A shallow surface made of helices offers a binder a mixed chemical problem: nonpolar side chains must be covered without stranding the hydroxyls, amides and charges that lie among them. The target here, a pectinesterase inhibitor domain-containing protein from the Asteraceae, presented such a surface to a nanobody. None of the designs was made or assayed, so all structures and binding outcomes are computed.

The target sequence was: MLCSFLFLSIHAQTTLIHGTCEICSQQDPLVNYQFCITSLQDASGSRHADIRGLGKISIKLTQKNLTDTRSYIKNLLKNNIKKLNSYVKMRLEDCLELYSDSIADIKRAMDNYKSKHYHEANIQLSSVMEAATTCENGFKEKHKAVTLLTKRNNATFELSVIGLSIMRILQNDAN

The starting nanobody was: QVQLQESGGGLVQAGGSLRLSCAASGNTASTYIFGWYRQAPGKEREFVAAIFRSGSTKYADSVKGRFTISRDNAKNTVYLQMNSLKPEDTAVYYCASMHYFYWGQGTQVTVSS

This is the structural model for those sequences.
Amino acid sequence: MLCSFLFLSIHAQTTLIHGTCEICSQQDPLVNYQFCITSLQDASGSRHADIRGLGKISIKLTQKNLTDTRSYIKNLLKNNIKKLNSYVKMRLEDCLELYSDSIADIKRAMDNYKSKHYHEANIQLSSVMEAATTCENGFKEKHKAVTLLTKRNNATFELSVIGLSIMRILQNDAN
Amino acid sequence: QVQLQESGGGLVQAGGSLRLSCAASGNTASTYIFGWYRQAPGKEREFVAAIFRSGSTKYADSVKGRFTISRDNAKNTVYLQMNSLKPEDTAVYYCASMHYFYWGQGTQVTVSS
């Protein structure tokens, strides 16, 4: 009985996450289907979330990644000052500013999302998505690939796109 | 909030070139990404190219090296330069503001053998 109930509960929640990620990736080419599945399945509270709850989780995951990445950048600048050429240092400082601004944006996005003000939340989360792209592109200007932040920028981008895609579904249903 | 109007489609021989334009109006300042999609008869609409406000771009594998997306912010216009066209590029091409689901009416591109 307990094993059967747990299996059914996990299967039901997995189906909703899979269904949501399928819709998102079909409607939005920037959504990575497998990343969507993995990120949402591993998140606290996802087992009982409806689609609006999954959107909230995506914003929470984005916020955590933003704060972790800002700390990581600060640590790189603090602990590697002698090893960083001036170009890399300047790009890290640019990214620090972008991530700091994005933390403010994601907090406002969460407040607006909770209030069902999806248009404002969309603008704020879109700004976060763009910040990750801007940060990553700063390192490509001199044709020398610098990948110090690539994984973290990809996570910021992909998490924010999940939230944007879910908000689009919710806006269409509200009509 | 955003209106999109495509132009520049037409008939072209295989190996030829076309430049599509997408004029955007309305609240374009809050649009961080524009895209081009295409739909051939009997197929699902598929992604072609996207451009971010930062200037970053992404392309479908089938068009990399042949197509170039660009943006003129002063004119609020997005372009798709299509070179080395193939018959399989034949489709209605749509401009979109992706996260707001704003679409243009589409412009037909026909590539003859």

Residues are numbered sequentially along each chain, without an antibody numbering scheme. At the start, the binder's CDR1 lay against target I123, S126, S127 and E130, and CDR2 extended across M129, E130, N137 and F157. CDR3 reached L164, R168 and the loop residue D28, whose neighbour P29 rested on the nanobody framework. Each trial mutated the running best, initially this design.

Trial 1 combined F52W and R53H in CDR2 with Y100H and F101H in CDR3, and predicted binding was far weaker. Binder F52 had rested on target M129 and F157, and binder F101 on R168. The variant could not be placed reliably, so its contacts could not explain the loss.

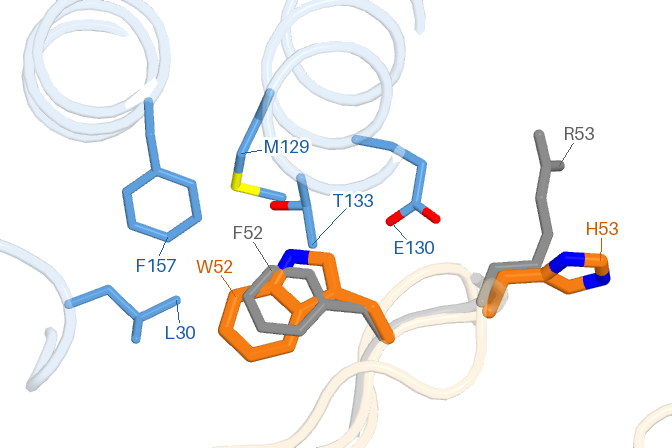
F52W and R53H, overlaid on the earlier pose near target M129, E130 and F157, with old side chains gray, new ones orange and target residues blue. Here and below, any dashes link polar atoms that lie close in one sampled model; only those that persist from model to model count as bonds in the text.

Trial 2 introduced S30K, Y32H, S56G and H99V, which were predicted to weaken binding. All replaced contacting residues, and glycine and valine could not reproduce the side-chain hydrogen bonds from binder S56 to target N137 and binder H99 to target D28. The new pose was too uncertain to assign a cause.

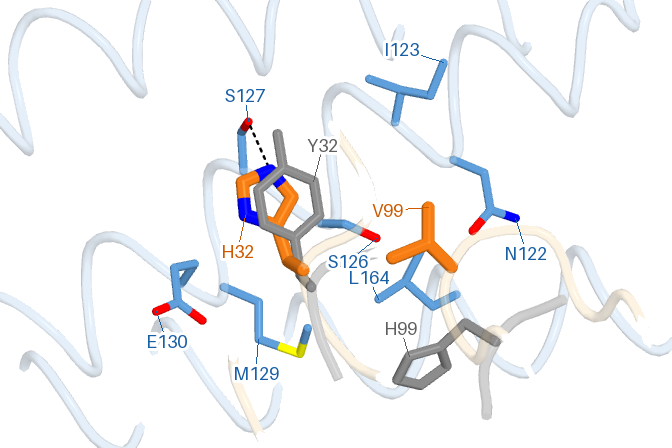
H99V and Y32H near target S126, S127, E130 and L164.

Trial 3, with S54A, S56N, H99Y and Y100L, gave much higher predicted affinity and became the running best. Binder Y99 kept histidine's hydrogen bond to target D28 and contact with L164, while adding packing against L30 and a backbone hydrogen bond to N122. Tyrosine plausibly suited a spot where a carboxylate lies among leucines. Binder N56 retained the bond to target N137 and added contact with T133, whereas A54 gave up serine's bonds to E130 and L100 only grazed the target. No mutation could be credited alone.

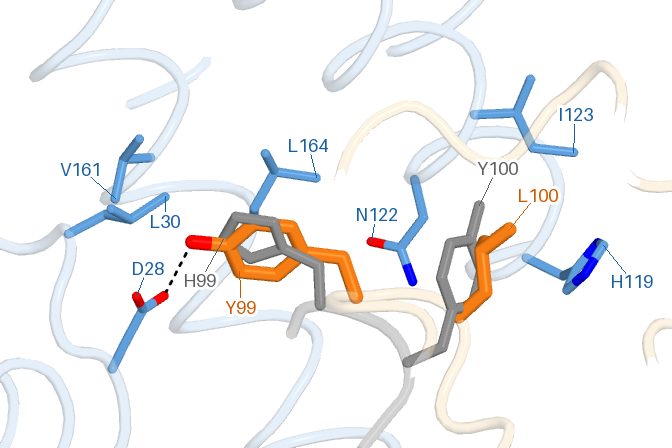
H99Y and Y100L beside target D28, L30, N122, I123 and L164.

In trial 4, Y32F, F34M, F52L and Y99H together lowered predicted affinity. Binder H99 still bonded to target D28 but no longer covered L30, a possible cost of the smaller ring. Binder F32 kept tyrosine's contacts and took over target I123 from S30, L52 exchanged target L30 for T133, and M34 made no lasting contact.

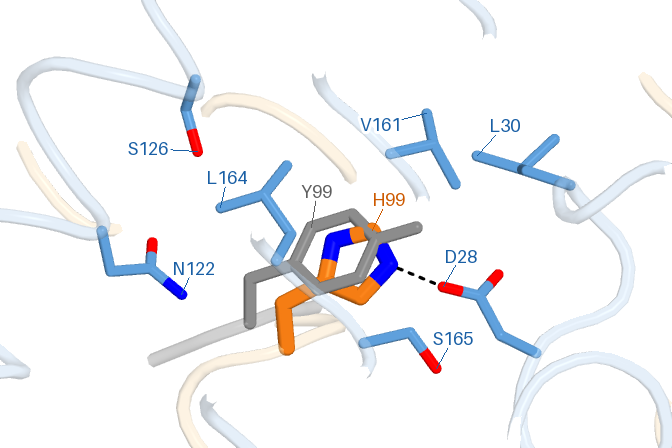
Y99H beside target D28, L30, N122 and L164.

Trial 5 paired S30A with F52V and was predicted to bind worse. Alanine preserved the contact with target I123. Binder F52 had packed against target L30 and F157, but valine only skimmed F157 and its surroundings, suggesting that it was too short to fill this space.

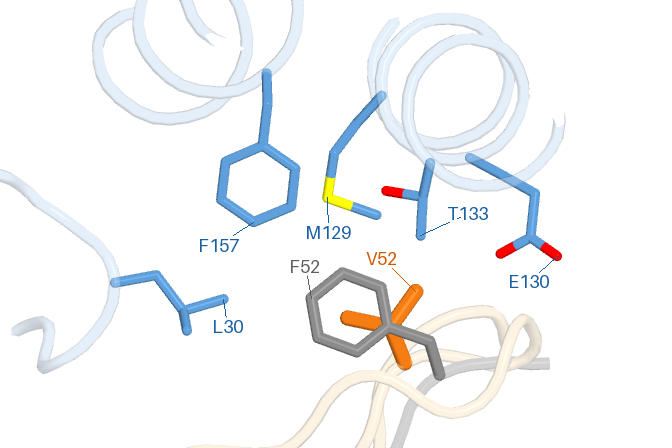
F52V near target L30, M129, T133 and F157.

The mutations of trial 6, I33L, L100E and F101T, were expected to hurt considerably. Binder L33 lost isoleucine's contact with target M129, and E100 merely brushed N122. Where the F101 ring had lain against target R168 and Q171, threonine scarcely reached R168. Long polar side chains offer surfaces on which a ring can rest, and losing that packing probably contributed.

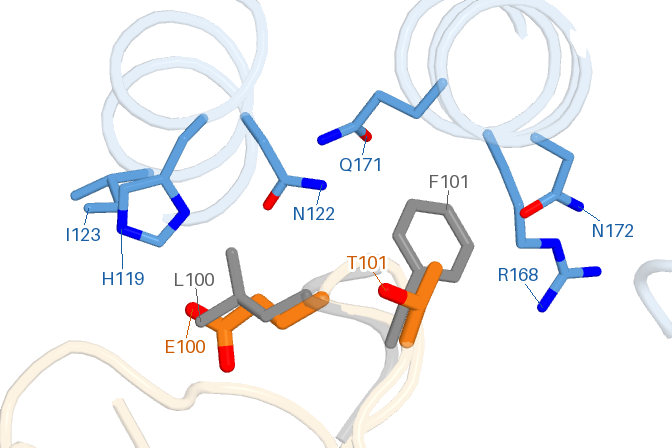
F101T and L100E near target N122, R168 and Q171.

With R53N, A54S and L100S in trial 7, predicted affinity fell sharply. Binder S54 regained its hydrogen bonds to target E130, but N53 largely lost arginine's packing on that residue, and S100 lost leucine's light contact with H119, N122 and I123. The restored bonds were evidently insufficient, perhaps because exposed polar groups are already well satisfied by water.

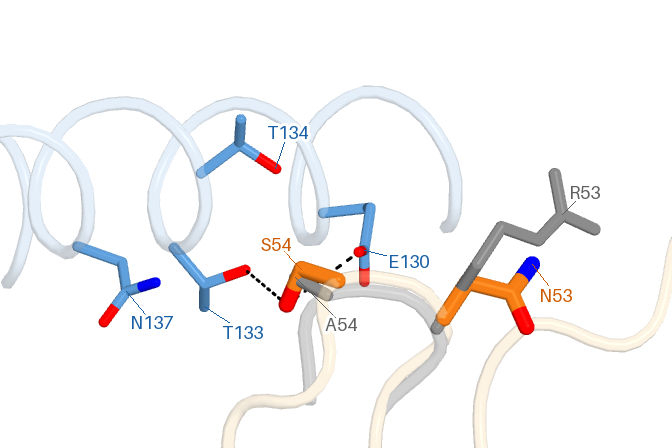
A54S and R53N near target E130, T133 and N137.

Trial 8 made I33Y, F52T, Y99N and F101Y, and the model was predicted to bind far worse. The pose shifted. Binder N99 bonded to target N122 and S126 but abandoned D28, L30 and L164, while T52 left L30 and F157 for E130. Binder Y33 reached target F157, and Y101 kept R168 but lost Q171. The new contacts apparently did not replace the aromatic packing at positions 52 and 99.

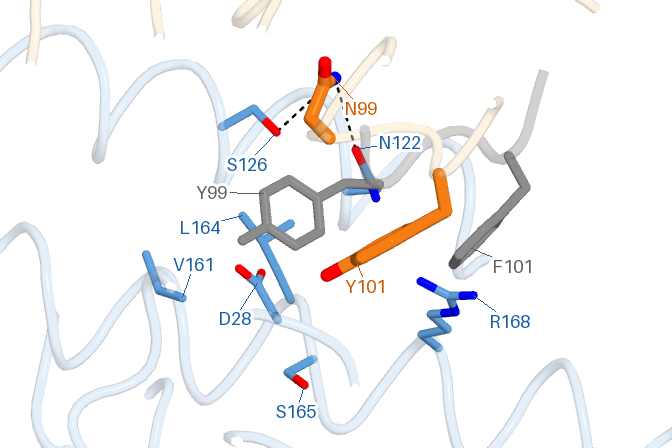
Y99N and F101Y near target D28, N122, S126, L164 and R168.

For trial 9, which carried Y32F, N56S and Y99H, predicted binding was weaker. Binder F32 made the same contacts as tyrosine. Binder S56, however, lost asparagine's hydrogen bond to target N137 and most of its contact with T133. H99 again bonded to target D28 without covering L30, so either shortened side chain could have been responsible.

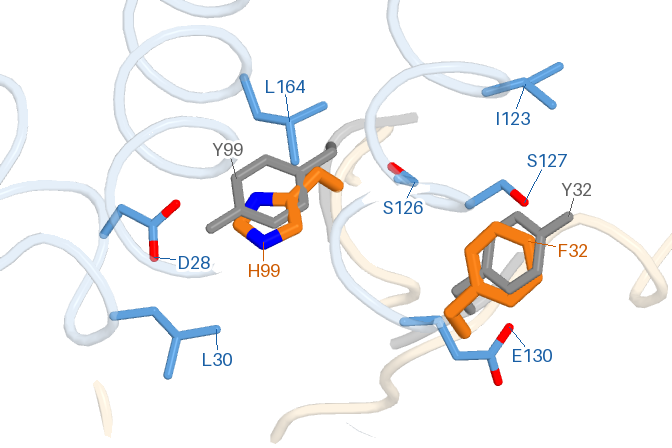
Y99H and Y32F beside target D28, L30, S126, S127 and E130.

Trial 10 joined A29S to F52L and was predicted to strengthen binding, so both were carried forward. Binder position 29 had no persistent contact before or after. L52 gave up target L30 but kept F157 and added M129 and T133, suggesting that leucine fitted the helical surface more closely than a flat ring. The same mutation had appeared in trial 4, where its companions may have masked a benefit.

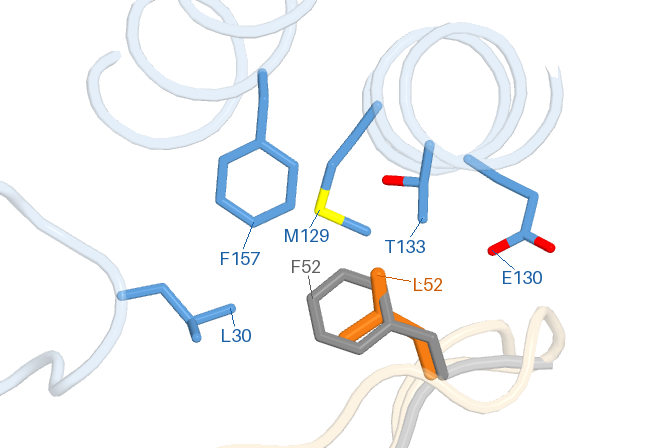
F52L among target L30, M129, T133 and F157.

In trial 11, Y32Q and A54T produced a large drop in predicted affinity. Binder Q32 formed new hydrogen bonds to the side chain and backbone of target S127, but removed the broad ring that had covered this stretch of helix. T54 kept contact with target T133 while losing the backbone hydrogen bond that A54 had by then made to E130, possibly because its branched side chain displaced the loop.

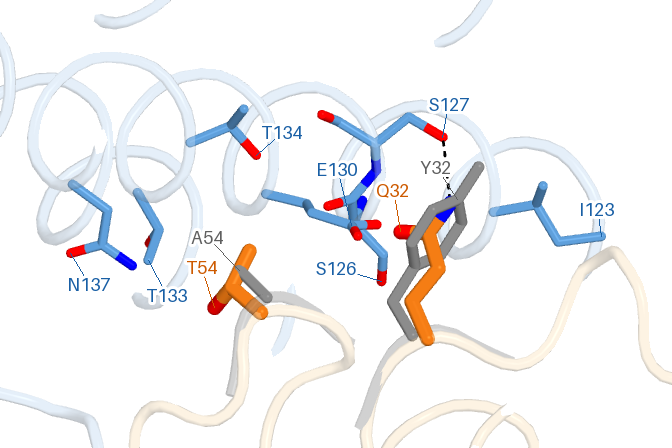
Y32Q and A54T near target S126, S127, E130 and T133.

Trial 12 applied L52F and R53L, which were expected to hurt. Binder F52 regained target L30 at the expense of T133, consistent with a preference for leucine. L53 still packed on target E130 but lacked arginine's complementary charge, which offered a second explanation.

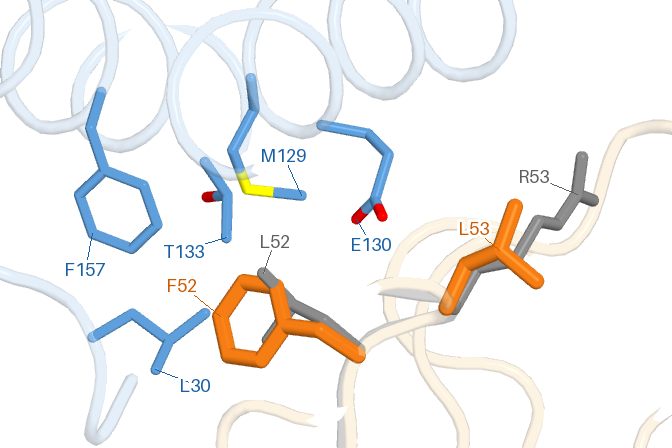
L52F and R53L beside target L30, M129, E130, T133 and F157.

Trial 13 changed CDR1 through S30I, T31L and I33V, and predicted affinity was higher, making this the running best. Binder I30 met target I123 as serine had, though with more nonpolar surface to offer. V33 retained target M129, position 31 stayed out of steady contact, and Y99 recovered target L30. These small differences did not establish the source of the gain.

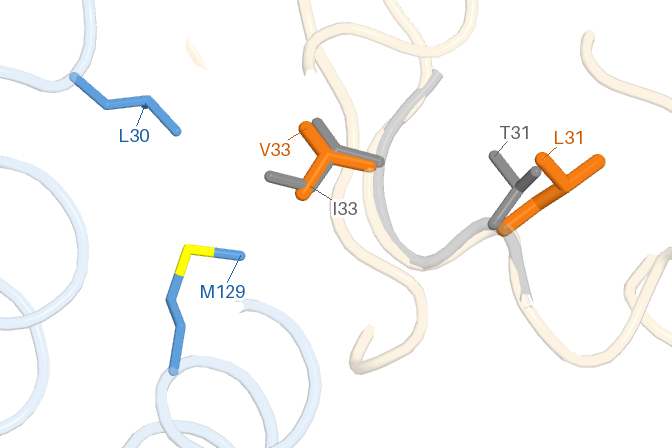
I33V and T31L near target L30 and M129.

Trial 14 placed arginines in CDR3, Y99R and Y102R, and predicted binding was much weaker. Binder R99 formed a salt bridge with target D28 but lost L30, while R102 forfeited tyrosine's hydrogen bond to H119. Elsewhere, binder R53 gained a salt bridge to target E130, but V33 left M129, L100 left I123, and A54 lost its backbone bond. Charge pairing seemed a poor substitute for the contacts surrendered.

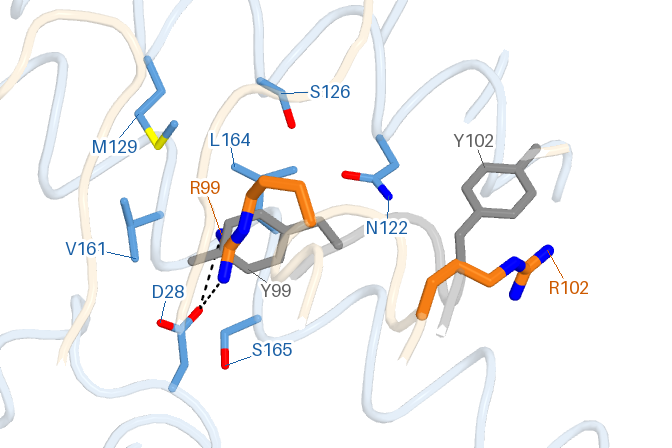
Y99R and Y102R with target D28, N122 and L164.

Trial 15 brought together L31T, R53N, N56S and Y99H, and was predicted to bind far worse. Binder T31 remained off the interface, and N53 still touched target E130, though without a positive charge. As in trial 9, S56 lost the bond to target N137 and H99 lost contact with L30, reinforcing the inference that the longer side chains suited these positions.

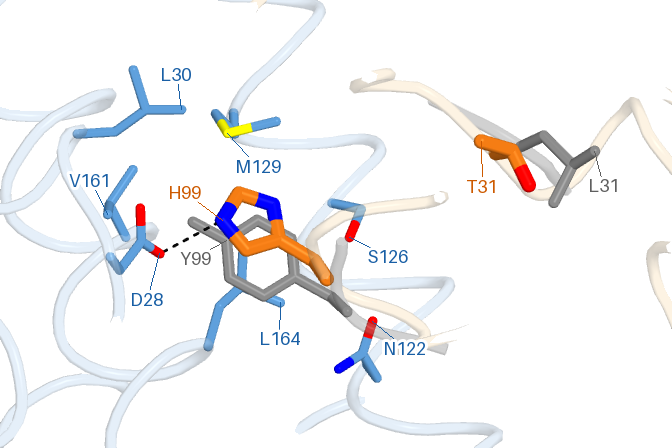
Y99H and L31T near target D28, L30, M129 and L164.

The best design overall was that of trial 13, carrying A29S, S30I, T31L, I33V, F52L, S54A, S56N, H99Y and Y100L. Its interface was modelled with confidence, and its predicted binding was far stronger than at the start.

Its sequence was: QVQLQESGGGLVQAGGSLRLSCAASGNTSILYVFGWYRQAPGKEREFVAAILRAGNTKYADSVKGRFTISRDNAKNTVYLQMNSLKPEDTAVYYCASMYLFYWGQGTQVTVSS

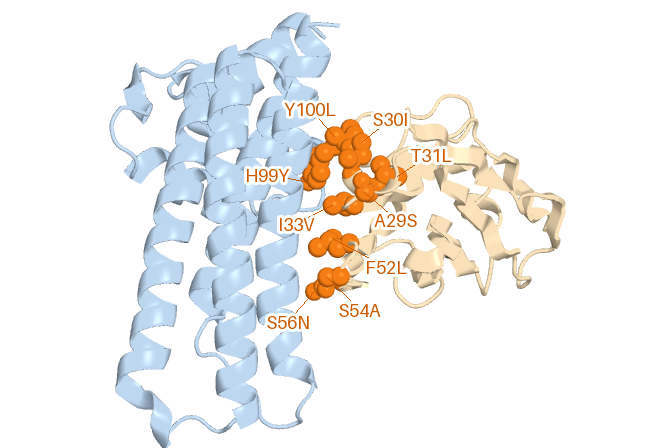
The final complex, with the target pale blue, the binder pale orange and side chains that differ from the start as orange spheres.

The predictions favored close packing supported by well-placed hydrogen bonds, although every trial combined mutations and individual preferences remained inferences. In CDR3, they favored tyrosine at binder position 99, bonding to target D28 while covering L30 and L164; every replacement of it accompanied weaker predicted binding. Beside it, the preferred residues were L100 against target N122 and I123, F101 against R168 and Q171, and Y102 bonded to H119.

In CDR2, the models favored leucine at position 52 against target T133 and F157, arginine at 53 beside E130, a small alanine at 54, and asparagine at 56 reaching N137. In CDR1, they favored a tyrosine at 32 across target S126, S127 and E130, flanked by aliphatic residues at 30 and 33 for I123 and M129. Binder F47, K58 and M98 completed the interface at the target's P29 and L30 loop.

The predictions disfavored shortening position 52 to valine or threonine, putting polar residues in place of L100, and trading the rings at 32, 99, 101 and 102 for smaller or charged side chains. Added hydrogen bonds and salt bridges did not rescue designs that gave up packing to obtain them.